The starting design is an antibody Fv set against DNA-directed RNA polymerase subunit Rpo5.

Target sequence: MKFPFFNLFKHYLVPVHEFATESEVQELEKKYSIFTYQLPKISAEDPAVQLLGAKVGDVLKIKRNSPTAGEFLVYRTVVP

Starting design: VH: EVQLQQSGAELVKPGASVKLSCTASGFIFKFDYAHWVKQRPEQGLEWIGRIAMEAGVIKYDPKFQGKATITADTSSNSAYLQLSSLTSEDTAVYYCSRYTITLRDEYWGQGTLVTVSA VL: DIQMTQSPSSLSASLGGKVTITCKASQDISFVLAWYQHKPGKGPRLLIHYIKVLQPGIPSRFSGSGSGRDYSFSISNLEPEDIATYYCLQEWRYPTFGGGTKLEIK

Predicted complex (target, then binder):
């Protein structure tokens, strides 16, 4: 069955979303001195979340580009 | 099979210190958080602090700064809680718990009773 | 610090009935609210996280709702095994438990 669903990864406007590892989250908390659940949020209804199969509570790693900062990683927690 | 085993009950005198242990079996603690929670008789639960086992980052509730010291030994799959300058207010059951970021694999130890008595 | 005001402190209900427990946070806690069950001689048991997401193996007769500062937890079709003390927990900042609700079934 070929593309019964919109293939989000073909769309250049959607950054690559991956699961963050437990170790990456621990290092992030260390580097920025944050509380575990104070990461920015992303909805469980977000198409990228659903395509990745992420669940509430998962932390995602998102590669972004900025005209001033270049490539950087953004971390977000999946919430209802 | 998968469990957190806590050290045995302690009867100690005021002014002393005690060190409680929490050892994982059936899973590897290294990639997790270890939390410590206090329950005084006829009272609710209080979060003491936690350690990120691999990164070594510790957070304490400000009420327990100076009272509690949390450490970990990833090679022995263990976390520890040391309580200093014990008073009667430290008489409680102390629980350790482990959870991942998703909270889907949360485990609790059986609790350790600490009794502070002259 | 974020304070969690849980009510009632105790309640008694009939088998097959329904109970509701509430928690009010002293500030917005951004979805980071869990509900625990605690029975004597055992460690606490996580029932619900992120307001309403049931842990694996927890029956759907347990439910949660709320937003902002105001949260509710309900148990329907009460069974004898539900005799326990229940706590809310916020983890937005330094985790703090509510004062607990002791449930008895008459």

Numbering is sequential along each chain, and binder residues are marked heavy-chain or light-chain. The heavy-chain loops cover a target helix bearing Glu22, Gln26 and Glu29. The light-chain loops meet the target loop carrying Phe35 and Tyr37, and a patch around target Val56 and Pro80. Every structure and every effect on binding described here is computed, and none is measured. Each candidate is made from the incumbent, the best design so far.

Assuming a candidate with heavy-chain A52G and light-chain V32I were built, would it beat the starting design at binding?

Prediction: Probably not; it would fall short. Heavy-chain Ala52 originally rests on target Gln26, and light-chain Val32 on target Tyr37. The candidate cannot be placed reliably, so contacts do not explain the loss. Neither change is kept.

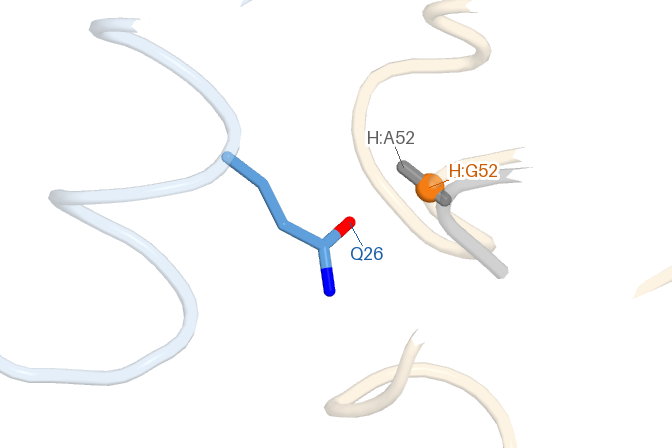
Heavy-chain A52G beside target Gln26, with the old side chain gray, the new one orange and the target blue. Dashes in these pictures mark polar contacts in a single prediction; the text follows the consensus of the predictions, so the two can differ.

Are heavy-chain D32N and light-chain E91D bad news for binding?

Prediction: Yes, binding is expected to suffer. In the incumbent, heavy-chain Asp32 makes a backbone hydrogen bond with target Gln26, and light-chain Glu91 lies against target Tyr37. Both changes are conservative, yet the new pose is uncertain and the cause unresolved. The incumbent stays.

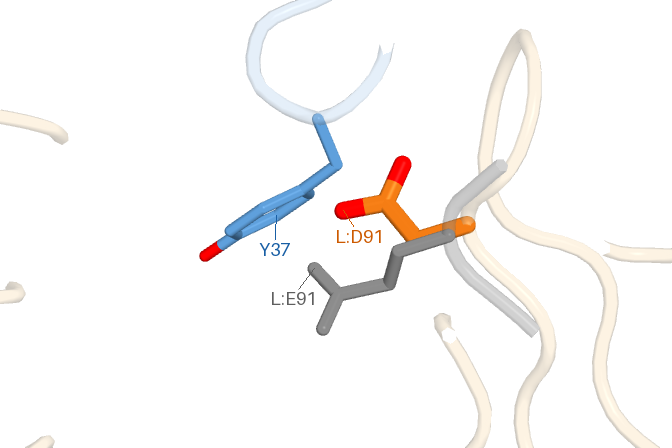
Light-chain E91D near target Tyr37, with the candidate laid onto the earlier pose.

If the binder carried heavy-chain E54S and I101V, would its binding get stronger?

Prediction: Yes, it is predicted to strengthen. Heavy-chain Ser54 keeps the hydrogen bonds to target Ser23 and Gln26 and now also nestles against Ser23. Heavy-chain Val101 retains the backbone bond to target Glu22, while its packing shifts from target Val25 and Val59 to Thr36 and Tyr37. Light-chain Lys52 also reaches target Pro80. Smaller side chains may seat better here, though neither change is tested alone. Both carry forward.

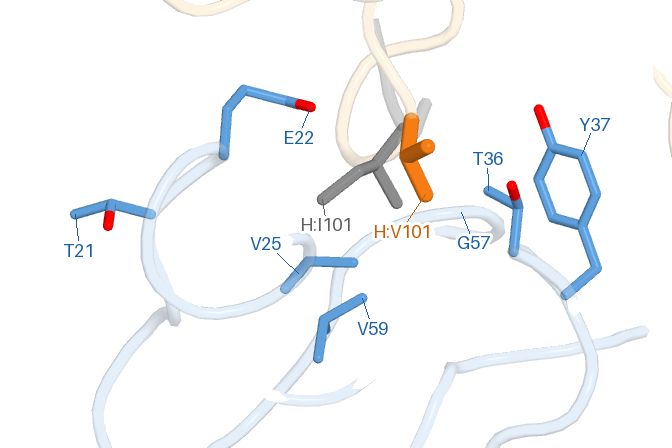
Heavy-chain I101V among target Glu22, Val25, Thr36, Tyr37 and Val59.

Would a candidate built with heavy-chain A52L and light-chain Y50L outbind the incumbent?

Prediction: Probably not; it would fall far short. Light-chain Tyr50 spans target Val56, Gly57, Val79 and Pro80, which leucine may cover poorly. Leucine at heavy-chain 52 could also crowd target Gln26. With no dependable pose, both ideas are conjecture. The pair is dropped.

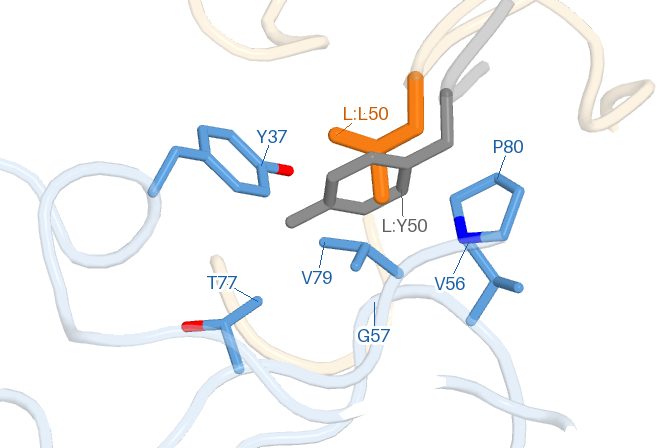
Light-chain Y50L facing target Val56, Gly57, Val79 and Pro80.

Do heavy-chain K30N and light-chain Y94P spell trouble for binding?

Prediction: Yes, modelled binding suffers badly. Heavy-chain Lys30 has no lasting contact with the target, whereas light-chain Tyr94 leans on target Phe35. Proline removes that aromatic ring and constrains the backbone, making it the likelier culprit, but the candidate's pose is too uncertain to tell. Neither change stays.

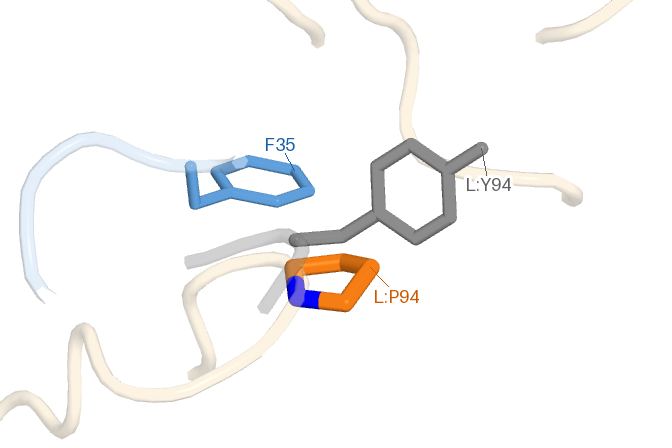
Light-chain Y94P beside target Phe35.

With heavy-chain A52G and light-chain S30D, would binding get stronger?

Prediction: Yes, it is expected to. Light-chain Ser30 only grazes target Lys41, while aspartate lies against it and forms a salt bridge. Heavy-chain Gly52 gives up most of alanine's contact with target Gln26. The new charge pair plausibly drives the gain, though it is not isolated. Both changes join the incumbent, including the glycine that lost with a different partner.

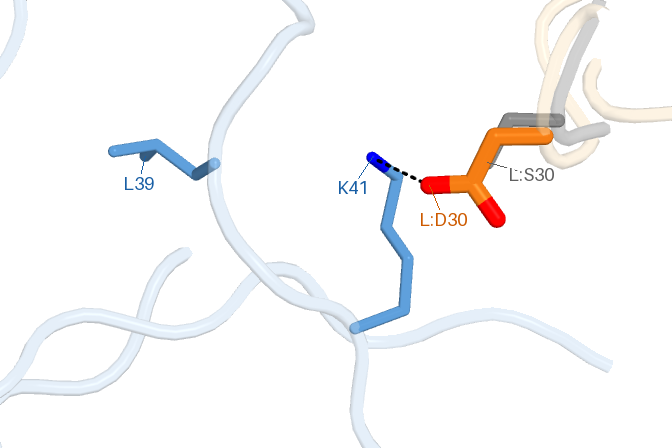
Light-chain S30D with target Leu39 and Lys41.

Assuming the light-chain E91M candidate were built, would it beat the incumbent?

Prediction: Most likely, yes. Methionine presses against target Tyr37 as glutamate did, and heavy-chain Val101 gains a backbone hydrogen bond to that tyrosine and contact with target Val59. This single change earns the credit, probably because an uncharged, flexible side chain suits an aromatic neighbour better than a carboxylate does. It carries forward.

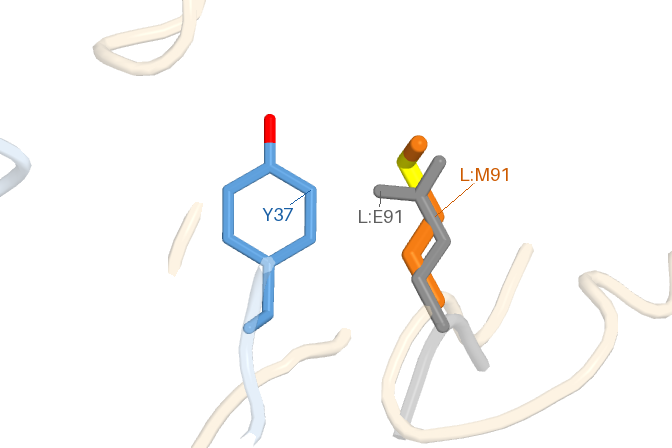
Light-chain E91M beside target Tyr37.

Are heavy-chain R50K and G56E bad news for binding?

Prediction: No, the computed effect is about neutral. Heavy-chain Lys50 reproduces arginine's salt bridge to target Glu29 and hydrogen bond to target Thr36. Heavy-chain 56 merely brushes target Gln26 either way. Added helix contacts from heavy-chain Ala55 and Val57 may offset a lost contact with target Val59. The incumbent stands.

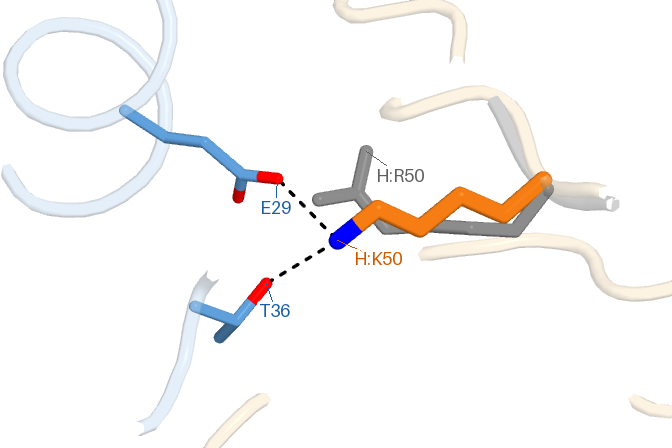
Heavy-chain R50K with target Glu29 and Thr36.

If the binder carried heavy-chain Y33L and K59D, would it bind more strongly?

Prediction: No, binding is predicted to weaken sharply. Heavy-chain Tyr33 lies across target Gln26, Glu29 and Thr36 and hydrogen-bonds to Glu29. Leucine, lacking the hydroxyl, meets target Phe35 instead, which heavy-chain 59 touches before and after. Heavy-chain Arg50 leaves target Glu29 and Thr36 for Phe35 and Tyr37, and heavy-chain Asp32 loses its bond to target Gln26. The binder seems to slip away from the helix. Both changes are discarded.

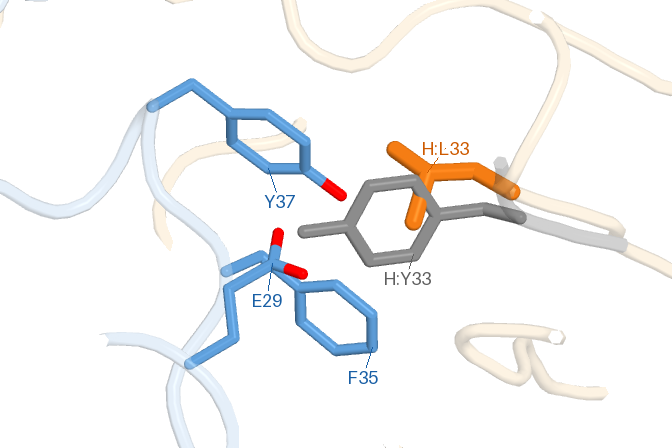
Heavy-chain Y33L near target Glu29, Phe35 and Tyr37, with the old binder laid onto the new pose.

Would a heavy-chain A55V candidate outbind the incumbent?

Prediction: Probably not; they would be about even. Valine keeps alanine's backbone bond and packing with target Gln26 and extends to target Glu27 and Lys30. Heavy-chain Met53, however, loses its backbone bond to target Gln26, perhaps cancelling the benefit. Alanine stays.

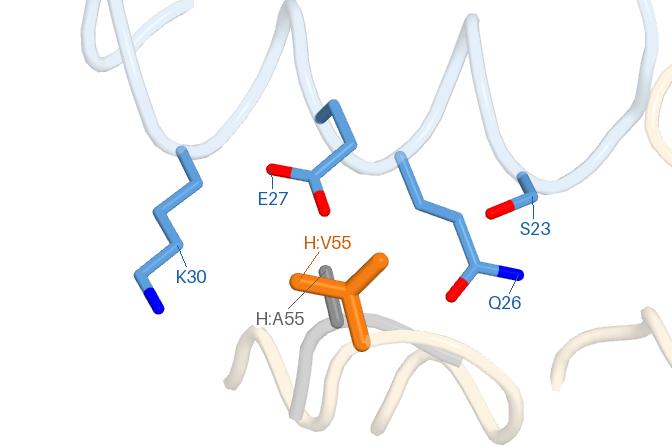
Heavy-chain A55V with target Ser23, Gln26, Glu27 and Lys30.

Would heavy-chain Y33H and T100A hurt binding?

Prediction: Yes, modelled binding suffers. Heavy-chain His33 still touches target Gln26 and hydrogen-bonds to target Glu29, but lacks tyrosine's packing against Glu29 and Thr36. Heavy-chain Ala100 scarcely reaches target Glu22, where threonine rested. Although heavy-chain Val101 picks up target Thr36, the smaller side chains may cover too little of the helix. Neither is kept.

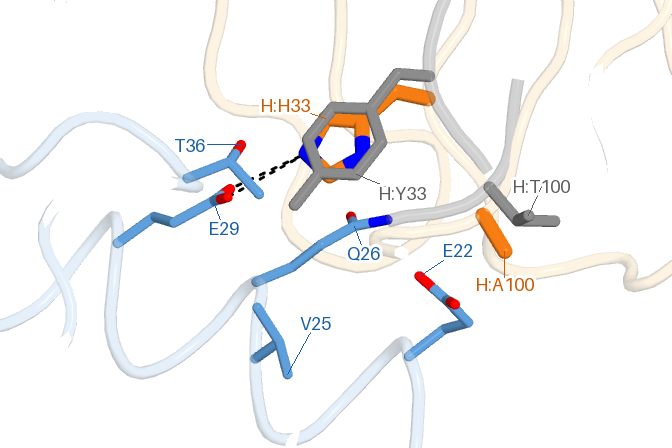
Heavy-chain Y33H and T100A with target Glu22, Gln26, Glu29 and Thr36.

If the binder had heavy-chain R50H and S54A, would binding strengthen?

Prediction: No, it is expected to stay about the same. Heavy-chain His50 trades the salt bridge with target Glu29 for a hydrogen bond and releases target Thr36. Heavy-chain Ala54 keeps serine's contacts with target Ser23 and Gln26, suggesting the hydroxyl is dispensable. Elsewhere, contacts are both gained and lost. The incumbent remains.

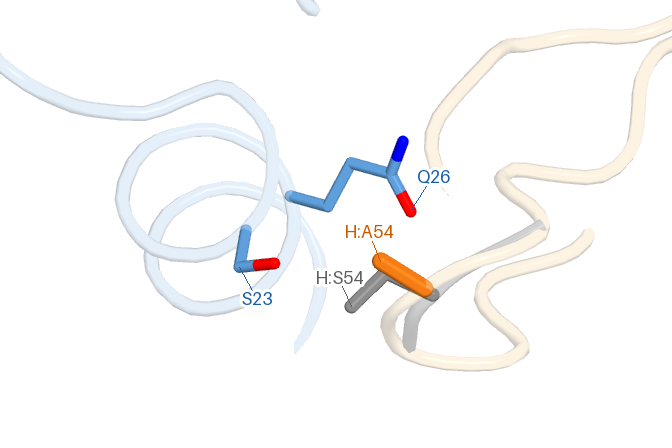
Heavy-chain S54A beside target Ser23 and Gln26.

Assuming a candidate with heavy-chain D32G and R50N were built, would it beat the incumbent?

Prediction: Most likely, yes. Heavy-chain Gly32 preserves the backbone bond to target Gln26, while heavy-chain Asn50 gives up arginine's links to target Glu29 and Thr36. Heavy-chain Ala55 gains target Glu27, heavy-chain Lys59 bonds to the backbone of target Ile34, and heavy-chain Val101 loses target Val59. Removing a negative charge near an acidic helix may help, but the contacts do not clearly explain the gain. Both changes carry forward.

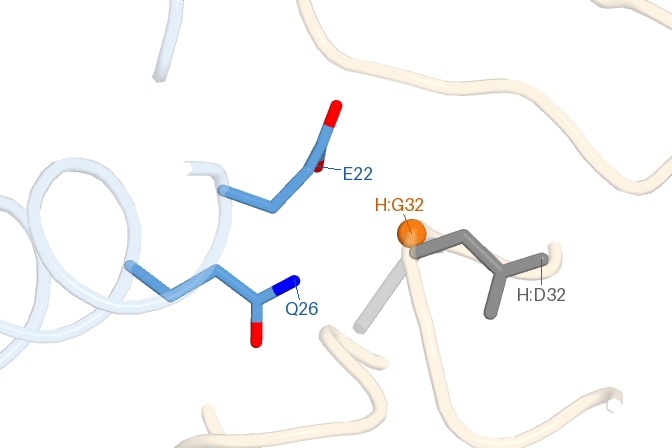
Heavy-chain D32G near target Glu22 and Gln26.

Are light-chain Y50G and V53D bad news for binding?

Prediction: Yes, computed binding drops steeply. Glycine forfeits the tyrosine's contacts with target Val56, Gly57, Thr77, Val79 and Pro80, and aspartate hardly meets target Val56, where valine sat. Light-chain Phe31 gains target Pro80, but heavy-chain contacts with target Thr36, Tyr37 and Gly57 lapse. This largely nonpolar patch appears to need nonpolar cover. The pair is dropped.

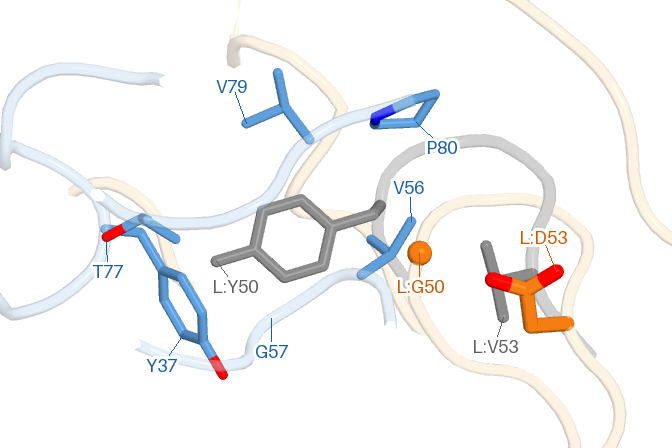
Light-chain Y50G and V53D facing target Val56, Gly57, Thr77, Val79 and Pro80.

If the binder carried heavy-chain K59Y and light-chain V32E, would binding get stronger?

Prediction: No, it is predicted to weaken greatly. Heavy-chain Tyr59 keeps lysine's contacts with target Ile34 and Phe35. Light-chain Glu32 stays against target Tyr37 and adds a salt bridge to target Lys41. However, heavy-chain Val101 loses its backbone bond to target Tyr37, and heavy-chain Tyr33 and Ser54 lose packing with target Thr36 and Ser23, respectively. A carboxylate beside the target's tyrosine may cost more than the bridge returns, though either change could be responsible. Neither is kept.

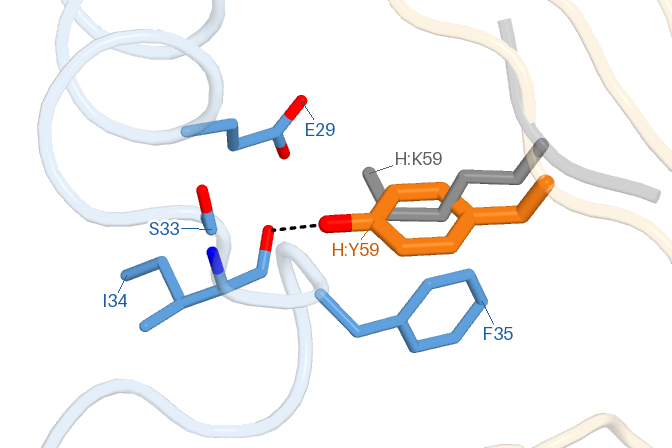
Heavy-chain K59Y with target Glu29, Ser33, Ile34 and Phe35.

The best design overall combines heavy-chain D32G, R50N, A52G, E54S and I101V with light-chain S30D and E91M. Its interface is modelled with confidence, and it is predicted to bind far better than the start.

Final design: VH: EVQLQQSGAELVKPGASVKLSCTASGFIFKFGYAHWVKQRPEQGLEWIGNIGMSAGVIKYDPKFQGKATITADTSSNSAYLQLSSLTSEDTAVYYCSRYTVTLRDEYWGQGTLVTVSA VL: DIQMTQSPSSLSASLGGKVTITCKASQDIDFVLAWYQHKPGKGPRLLIHYIKVLQPGIPSRFSGSGSGRDYSFSISNLEPEDIATYYCLQMWRYPTFGGGTKLEIK

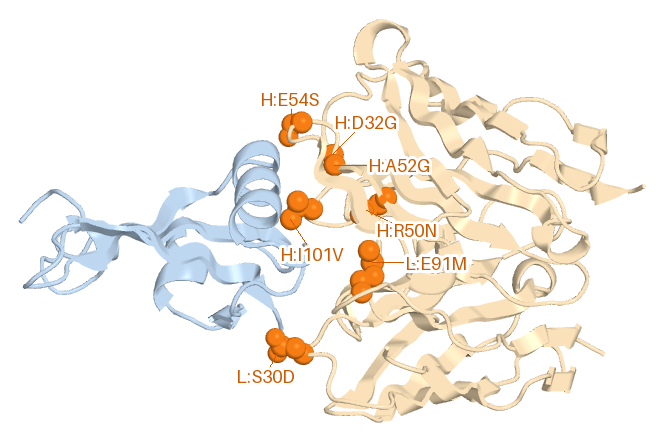
The final complex, with the target pale blue, the binder pale orange and side chains that differ from the start as orange spheres.

Along the target helix, the predictions favor tyrosine at heavy-chain 33, which both packs against and hydrogen-bonds to target Glu29. They favor small residues at heavy-chain 32, 52, 54 and 55, around a target Gln26 held largely by backbone bonds, and heavy-chain Thr100 and Val101 by target Glu22. A salt bridge from heavy-chain 50 appears optional.

On the light-chain side, they favor aromatic rings at 50 and 94, over the target's Val56 patch and Phe35, uncharged side chains at 32 and 91 beside target Tyr37, and aspartate at 30 facing target Lys41. They argue against shrinking these three binder tyrosines or placing acids against target Tyr37 or Val56. Among the gains, only light-chain Met91 is tested alone, so the other preferences are inferred mostly from paired changes.